Antibody Fv variants against Smithella HicB

A phenylalanine on one of the strands of HicB is the landmark of this site, an aromatic ring amid largely polar surroundings. An aspartate-rich loop lies to one side, and another strand and a helix to the other. The structures and binding effects described here all come from computation, and none has been measured.

HicB target: MKKDMMEYKGYFGSAHYSDDDQVFFGKLEYISDLVSYEGVDVKSLQKAFKESVDDYLTACEKTGKDPEKPFKGTFNIRIDPDLHKKLVETATDQGITLNAYIKDVLRQAVISDHV

Starting Fv: VH: QVQLPESGPRLVKPSETLSLTCSVSGEPIMLDVDNWTWIRQHPGKGLEWIGNIKRSGSTSYSPSLKTRLTISIDTSKNQFYLRLNSATAADTAVYYCARDYRDVSDRSYQYRGMDVWGQGTTVTVSS VL: DIVMTQSPLSLPVTPGEPASISCRSSQSLVASSGTNRLDWYLQKPGQSPQLLIYLASNRASGVPDRFSGSGSGTYFTLKISRVEAEDVGVYYCMQSTKYPHTFGQGTKVEIK

The predicted pose of the binder on its target:
Amino acid sequence: MKKDMMEYKGYFGSAHYSDDDQVFFGKLEYISDLVSYEGVDVKSLQKAFKESVDDYLTACEKTGKDPEKPFKGTFNIRIDPDLHKKLVETATDQGITLNAYIKDVLRQAVISDHV
Amino acid sequence: QVQLPESGPRLVKPSETLSLTCSVSGEPIMLDVDNWTWIRQHPGKGLEWIGNIKRSGSTSYSPSLKTRLTISIDTSKNQFYLRLNSATAADTAVYYCARDYRDVSDRSYQYRGMDVWGQGTTVTVSS
Amino acid sequence: DIVMTQSPLSLPVTPGEPASISCRSSQSLVASSGTNRLDWYLQKPGQSPQLLIYLASNRASGVPDRFSGSGSGTYFTLKISRVEAEDVGVYYCMQSTKYPHTFGQGTKVEIK
């Protein structure tokens, strides 16, 4: 996940090269807002990335927008009604919340794939 | 919609500094890798590229103006500026600001040209 | 500097007929990616320039499909398949392959 990405204040930045413009460039990843940066070497690219994160946070503050965060642990899915019912029933049978049950199931699925 | 109104004094005396502001307004803010550009057009003549500035402060200048020219940017105000020292009558023109657009959203550096222009402001250099 | 030369400089047209403008550069405009950084702009009377074509052949957003661009290297053409009254103005080619960016002299298109 963090392979070859810059990291600053919980944001991740990609790095790519444009030969036409003779620049390295990238954007903040894992958020839908577009925030991009560029530099001519490693140091200037890293500086531009960090400044872009700070500029993004400042712009959000000025406009009253909550800044998007990567991997904030909340997301929406759409599932079949039958599956939804089964999840609720299963969580109830175990004496835990639906959210707690889903977290456990997702953790199991991801741990199994990572190994 | 992005808009780029130019502002500044319309009459400048010879030897004084020509100073203009381009205000970037609309939903987009200066968070992209665009080149913020100044263009001018002398009376009855064609378009002349003056220079541009990146959000980083990095500039490129027309060689004919380089010794008198400063382009600067204030990202906190969403503005960039033109300053041309030692103005002469030859600097009388309509001055435009423009966005030289780069689309990075698909992780490639996609050139799109100067897709947004200001309305232009006429600057006259005379005594 | 790359010199951009347009032809013709004045182009009287009849509405409904085709029009063609050429632009020649003193150096190749081909970038390392193989693209040509040659753009076309239209300045209608009393207005700011507006982008028509970027990278030699791509129409900008909102530009009618009667406008088309072609060419590569040092020679480029803008074509209007059927001229309309709203198409009058001065057309400029511009290269952005090398600094300083440079415009052609302009081609004034007007109704006969």
């Amino acid at each position: 996940m963090k392979k070859d990405m810059m990291e600053y204040k919980g944001y991740f930045g990609s790095a790519h090269y444009s030969d036409d413009d003779q620049v390295f460039f990238g954007k903040l990843e894992y958020i839908s807002d577009l925030v991009s940066y560029e530099g001519v070497d490693v140091k200037s690219l890293q500086k531009a990335f960090k400044e872009s994160v700070d500029d993004y946070l400042t712009a959000c503050e000025k406009t009253g927008k909550d800044p998007e965060k990567p991997f904030k642990g909340t997301f929406n899915i759409r599932i079949d009604p039958d599956l939804h019912k089964k999840l609720v029933e299963t969580a109830t049978d175990q004496g835990i919340t639906l959210n707690a049950y889903i977290k456990d199931v997702l953790r199991q699925a991801v741990i199994s794939d990572h190994v | 919609q992005v808009q780029l109104p130019e502002s500044g004094p319309r009459l400048v005396k010879p030897s004084e500094t020509l100073s203009l502001t381009c205000s970037v307004s609309g939903e987009p803010i200066m968070l992209d890798v665009d080149n913020w550009t100044w263009i001018r057009q002398h009376p009855g003549k064609g378009l002349e590229w003056i220079g541009n500035i990146k959000r980083s402060g990095s500039t490129s200048y027309s060689p004919s103006l380089k010794t008198r020219l400063t382009i600067s940017i204030d990202t906190s105000k969403n503005q960039f500026y033109l300053r041309l020292n030692s103005a002469t009558a030859a600097d009388t023109a309509v001055y435009y600001c423009a966005r030289d657009y780069r689309d990075v959203s698909d992780r490639s550096y996609q050139y799109r040209g100067m897709d947004v222009w200001g309305q232009g402001t006429t600057v006259t250099v005379s005594s | 500097d790359i010199v951009m030369t347009q032809s013709p400089l004045s182009l009287p047209v009849t509405p409904g007929e085709p029009a063609s403008i050429s632009c020649r550069s003193s150096q190749s405009l081909v970038a390392s990616s193989g693209t040509n950084r040659l753009d076309w702009y239209l300045q209608k009377p009393g207005q700011s320039p507006q982008l028509l074509i970027y990278l030699a052949s791509n129409r900008a957003s909102g530009v009618p499909d009667r406008f088309s661009g072609s060419g590569s290297g040092t020679y480029f053409t803008l074509k209007i398949s059927r001229v309309e009254a709203e198409d009058v103005g001065v057309y400029y080619c511009m290269q952005s392959t090398k600094y300083p960016h440079t415009f052609g002299q302009g081609t004034k298109v007007e109704i006969k």

Numbering is sequential along each chain and follows no antibody scheme. At the start, CDR-H1 and CDR-H2 meet the target strand around S36, CDR-H3 covers target F25, and CDR-L1 faces target D19, D20 and D21. Each variant is built on and compared with the template, the best design so far.

1. With D to G at VH position 32, the predicted grip on the target is tighter than before. This CDR-H1 aspartate only grazes target L34 and S36, and glycine grazes S36 alone, while VH V33 loses its backbone hydrogen bond to target S36. The contacts do not explain the gain, though shedding a negative charge near an acidic site, or freeing the backbone, may help. This variant becomes the template.

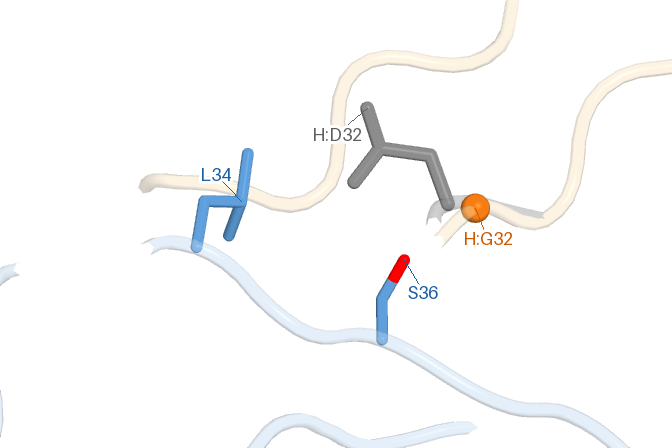
D to G at VH position 32 beside target L34 and S36, with the old side chain gray, the new one orange and target residues blue. Here and below, any dashes link polar atoms that lie close in one sampled model; the description keeps to bonds found in a majority of the models.

2. By the model's reckoning, the variant with P to Y at VH position 28 and N to R at VH position 35 is a stronger binder than the template. Neither original CDR-H1 residue holds a steady contact. The tyrosine rests on A59 in the target helix, and the arginine forms salt bridges with target D21 and E38. Both look useful, but their shares cannot be separated. Both are carried forward.

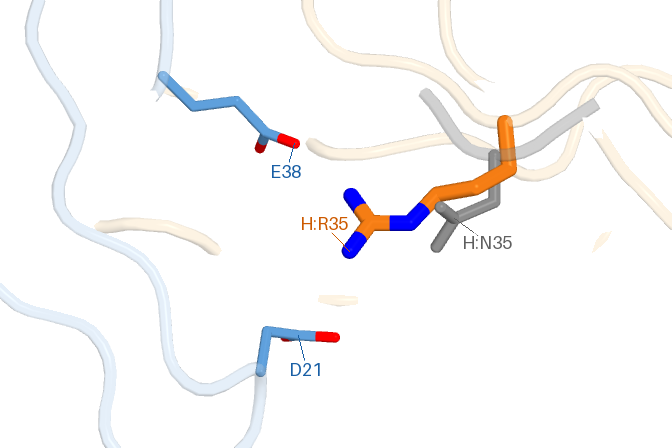
N to R at VH position 35, with target D21 and E38.

3. Introduced into the template, R to S at VH position 55, V to P at VH position 104 and R to Q at VL position 37 produce a predicted loss in binding. Serine gives up the arginine's hold on target S36, Y37 and S52. Proline leaves target F25 for L34, and glutamine trades a salt bridge with target D21 for a hydrogen bond to D20. VH Y109 also loses much of its packing. Any of these could contribute, and the template stays.

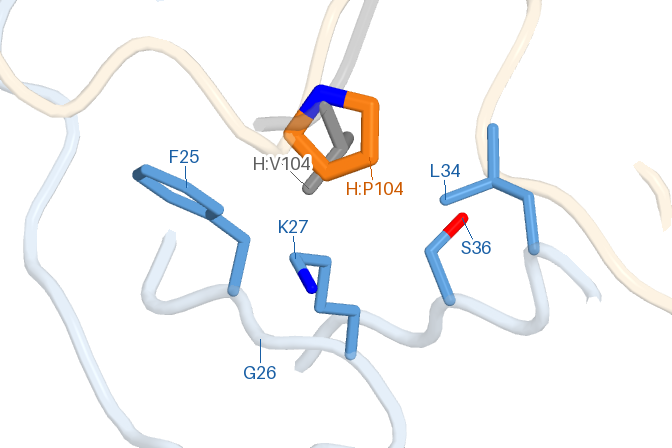
V to P at VH position 104, with target F25, G26, K27, L34 and S36.

4. Predicted binding with Y to F at VH position 28 and D to R at VH position 34 worsens. Phenylalanine extends the helix contact from target A59 to K62 and T63, while position 34 has no stable contact either way. Elsewhere, VH K54 loses its salt bridge to target E38 and VH V104 leaves target K27. These indirect losses may outweigh the broader packing. Neither substitution is kept.

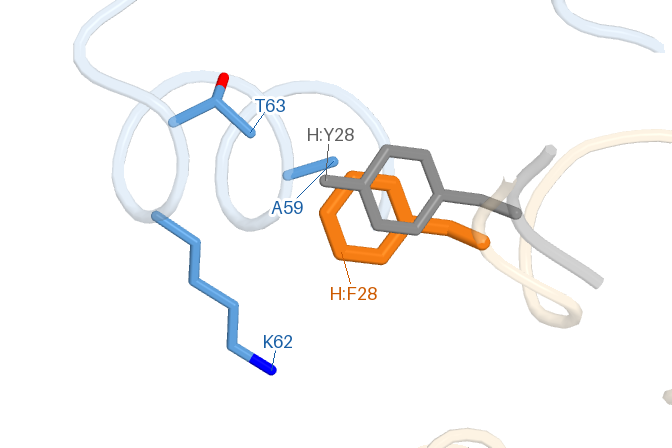
Y to F at VH position 28, with target A59, K62 and T63.

5. After V to T at VH position 33, Y to D at VH position 109 and R to Y at VL position 37, the binder is expected to bind more loosely. Threonine keeps the valine's packing and adds hydrogen bonds to target S36. Aspartate retains only target F25 from the tyrosine's contacts with S18, D21, V23, F25 and E38, and brings negative charge to an acidic patch. The VL tyrosine meets target D20 but forfeits the salt bridge to D21. These losses plausibly dominate, and the template is unchanged.

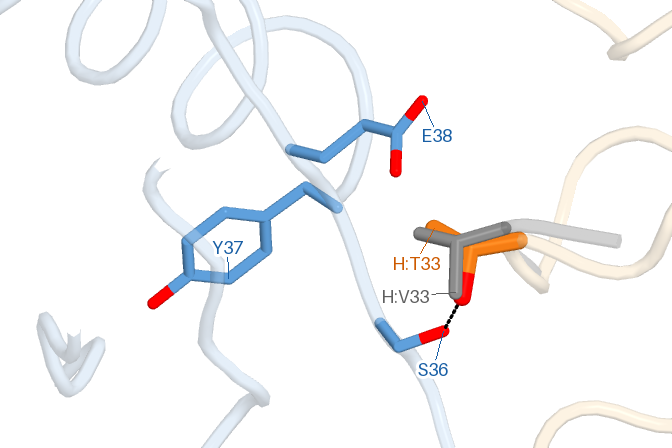
V to T at VH position 33, with target S36, Y37 and E38.

6. With R to P at VH position 102, D to E at VH position 106 and Y to R at VH position 109, the modelled binder appears to hold the target less tightly. In CDR-H3, proline removes a salt bridge to target D21, and the glutamate makes a backbone hydrogen bond to target H16. The new arginine pairs with target D21 and E38, but VH R35 loses E38 and packing at 109 shrinks to target F25. The added charge may merely compete for acids already engaged. The set is dropped.

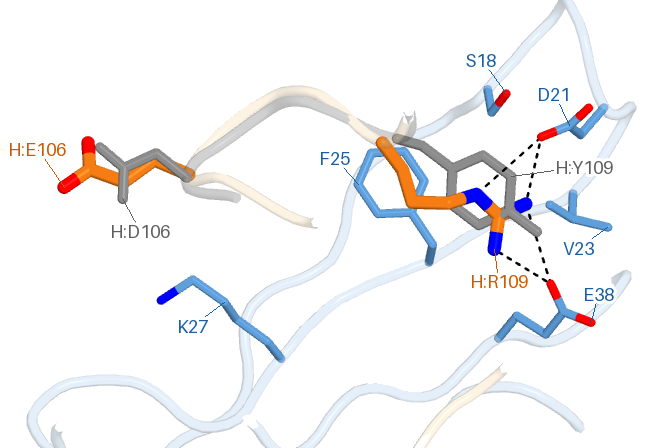
Y to R at VH position 109 and D to E at VH position 106, with target S18, D21, V23, F25, K27 and E38.

7. With R to S at VH position 35 and A to G at VL position 31, the computed grip is about as tight as before. Serine loses the salt bridges to target D21 and E38, and glycine only brushes target D20. Meanwhile VH K54 gains packing on target E38, and VH S105 on L34. The arginine seems dispensable here, perhaps because other basic residues serve the same acids. The template keeps its arginine and alanine.

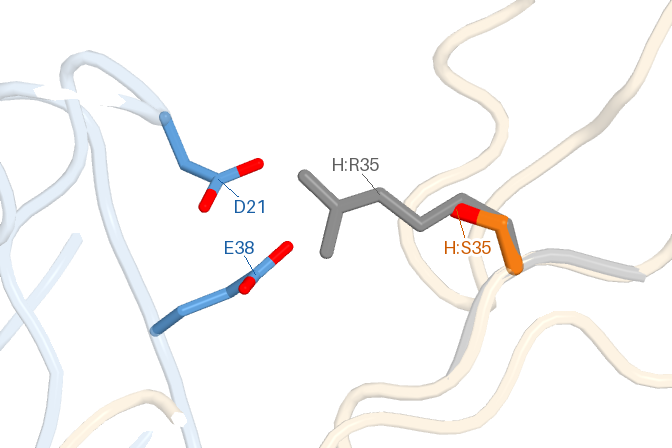
R to S at VH position 35, with target D21 and E38.

8. The variant with H in place of V at VH position 33 is, by the model's reckoning, a far weaker binder. Valine lies against target S36, Y37 and E38. Histidine hydrogen-bonds to S36 but packs only on E38, and VH Y28 comes off target A59. A new salt bridge from VH R55 to target D55 does not compensate. This lone substitution suggests a snug spot where a larger ring displaces CDR-H1. Valine stays.

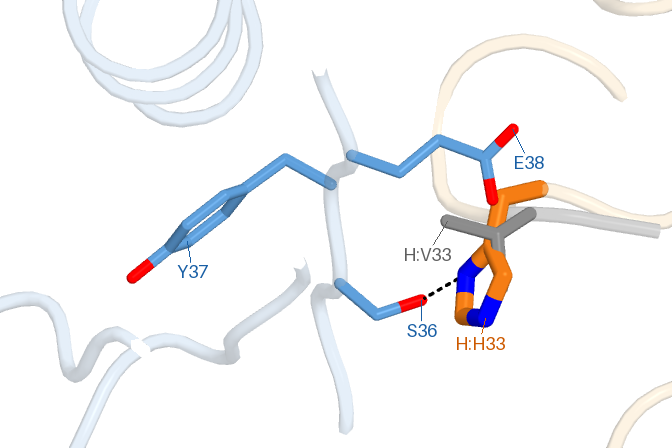
V to H at VH position 33, with target S36, Y37 and E38.

9. Introduced into the template, S to N at VL position 32 produces no clear change in predicted binding. The CDR-L1 serine hydrogen-bonds to target D19 and D20, whereas asparagine keeps only D19, and VL A31 slips off D20. The remaining CDR-L1 contacts apparently suffice. Serine is retained.

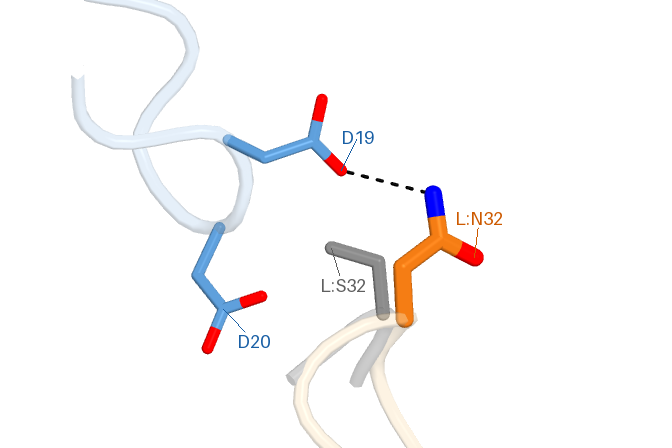
S to N at VL position 32, with target D19 and D20.

10. Computed binding with V to L at VH position 33 and S to D at VL position 33 worsens sharply. Leucine touches the same target residues as valine, though its extra bulk may strain the fit. Aspartate keeps the backbone hydrogen bond to target D20 but replaces the serine's side-chain bond with a close approach of like charges. Repulsion and crowding are both plausible causes, and neither substitution is adopted.

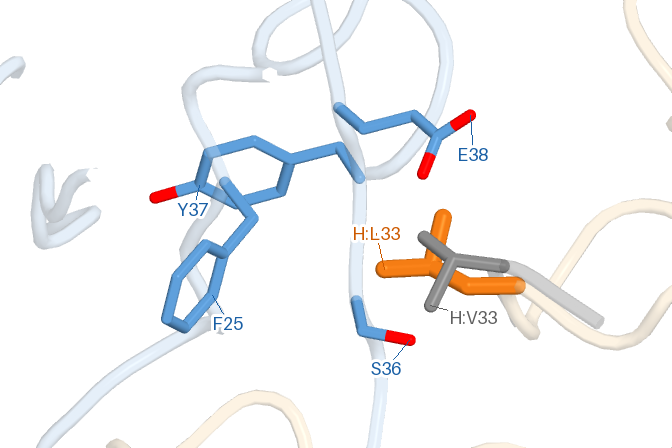
V to L at VH position 33, with target F25, S36, Y37 and E38.

11. After S to P at VH position 105, D to S at VH position 106 and Y to K at VH position 109, the prediction is that the binder binds more loosely. Positions 105 and 106 only skim target K27, before and after. Lysine forms salt bridges with target D21 and E38 and lies on F25, but gives up S18 and V23. As with arginine, charge pairing seems a poor exchange for nonpolar coverage, although proline may also alter the loop. The template stands.

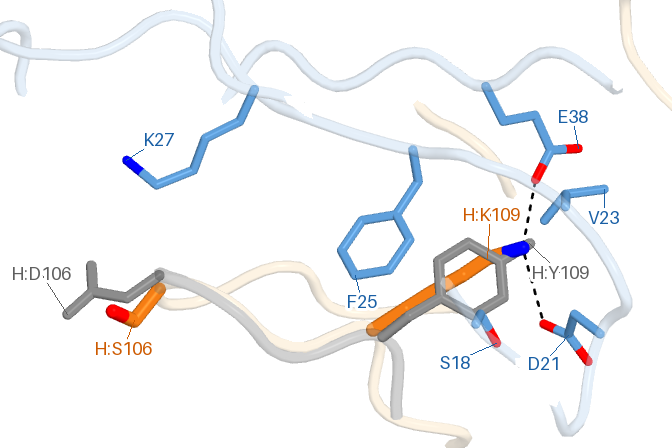
Y to K at VH position 109 and D to S at VH position 106, with target S18, D21, V23, F25, K27 and E38.

12. With G to S at VH position 32, R to E at VH position 35 and S to R at VH position 108, the binder appears in the model to bind less tightly. Positions 32 and 108 remain marginal contacts. Glutamate loses the salt bridges to target D21 and E38, and VH R102 also lets go of D21. Since serine at 35 is tolerated in variant 7, the added negative charge is a likelier cause than the missing arginine alone. None of these is kept.

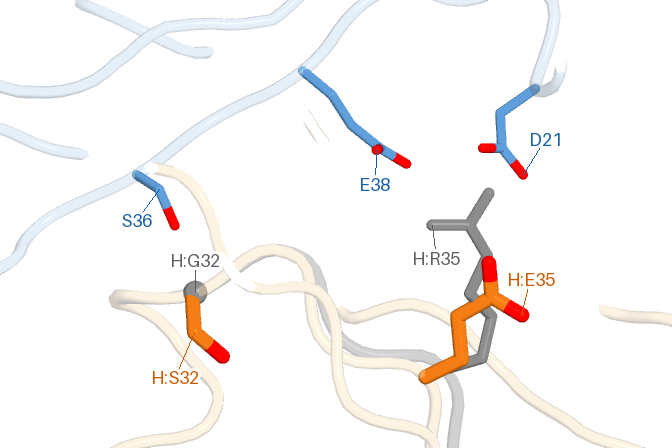
R to E at VH position 35 and G to S at VH position 32, with target D21, S36 and E38.

13. With R to N at VH position 102, S to G at VL position 33 and R to L at VL position 37, the predicted grip is much looser than before. Both arginines' salt bridges to target D21 vanish, and glycine retains only a backbone hydrogen bond to target D20. VH R35 also disengages from target D21 and E38. The acidic loop is left without its charged partners, which probably accounts for much of the drop. The template is retained.

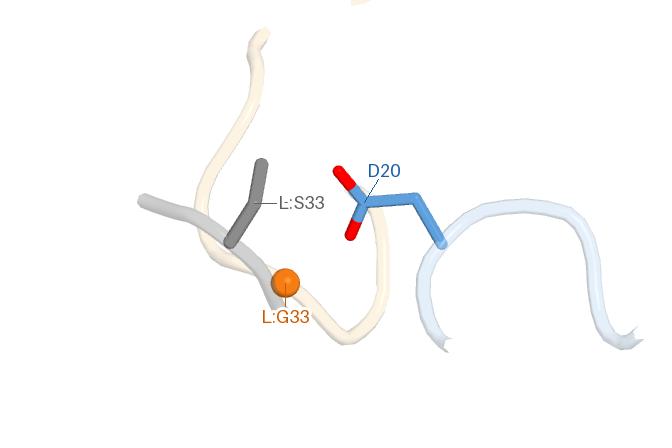
S to G at VL position 33, with target D20.

14. By the model's reckoning, the variant with S to R at VH position 105 is about as good a binder as the template. Serine hardly reaches target K27, and arginine finds no lasting partner. Positive charge seems to add nothing where it meets no acid. Serine stays.

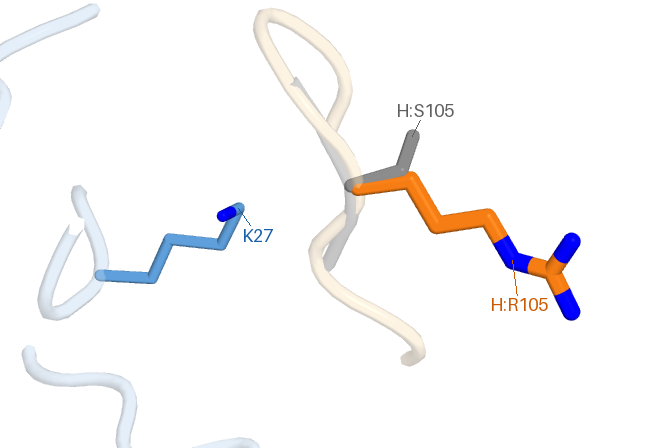
S to R at VH position 105, with target K27.

15. Introduced into the template, M to A at VH position 30, R to K at VH position 55 and Y to L at VH position 109 produce a predicted gain in binding. Alanine still rests on target D55. Lysine keeps the hydrogen bond to the target S36 backbone but releases Y37 and S52. Leucine packs on target S18, D21 and F25 without the tyrosine's V23 contact or bond to E38, and VH K54 gains packing on E38. An uncharged, hydrophobic residue may suit 109, but the mostly reduced contacts do not explain the gain or single out a substitution. All are carried forward.

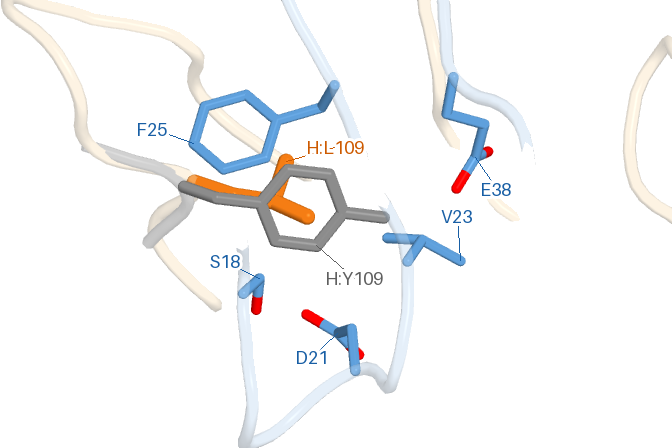
Y to L at VH position 109, with target S18, D21, V23, F25 and E38.

Variant 15 is the best design overall and is predicted to bind far better than the start, with a confidently modelled interface. It carries Y28, A30, G32, R35, K55 and L109 in VH, and VL is unchanged.

Final Fv: VH: QVQLPESGPRLVKPSETLSLTCSVSGEYIALGVDRWTWIRQHPGKGLEWIGNIKKSGSTSYSPSLKTRLTISIDTSKNQFYLRLNSATAADTAVYYCARDYRDVSDRSLQYRGMDVWGQGTTVTVSS VL: DIVMTQSPLSLPVTPGEPASISCRSSQSLVASSGTNRLDWYLQKPGQSPQLLIYLASNRASGVPDRFSGSGSGTYFTLKISRVEAEDVGVYYCMQSTKYPHTFGQGTKVEIK

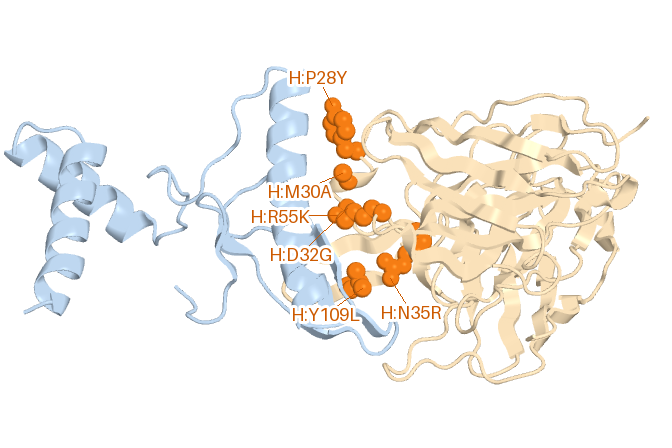
The final complex, with the target pale blue, the binder pale orange and side chains that differ from the start as orange spheres.

The predictions favor a binder that combines compact hydrophobic packing with polar partners for the target's acids. Along target S36 to E38, they favor valine at VH 33, glycine at VH 32 and a long basic residue at VH 55, with VH L31 pairing backbone to backbone with S36 and VH Y28 reaching the helix. Over target F25, they favor valine at VH 104 and leucine or tyrosine at VH 109. Around the acids, they favor arginines at VH 102 and VL 37 for target D21, lysine at VH 54 for E38, and serine at VL 33 for D20. VH 35 tolerates arginine or serine, VL 32 serine or asparagine, and VH 105 serine or arginine.

The predictions disfavor extra bulk at VH 33, either charge at VH 109, acidic residues facing target D20, D21 or E38, and stripping away the arginines around D21. Of these, only the first has support from a single substitution, and the rest are inferred from combined ones.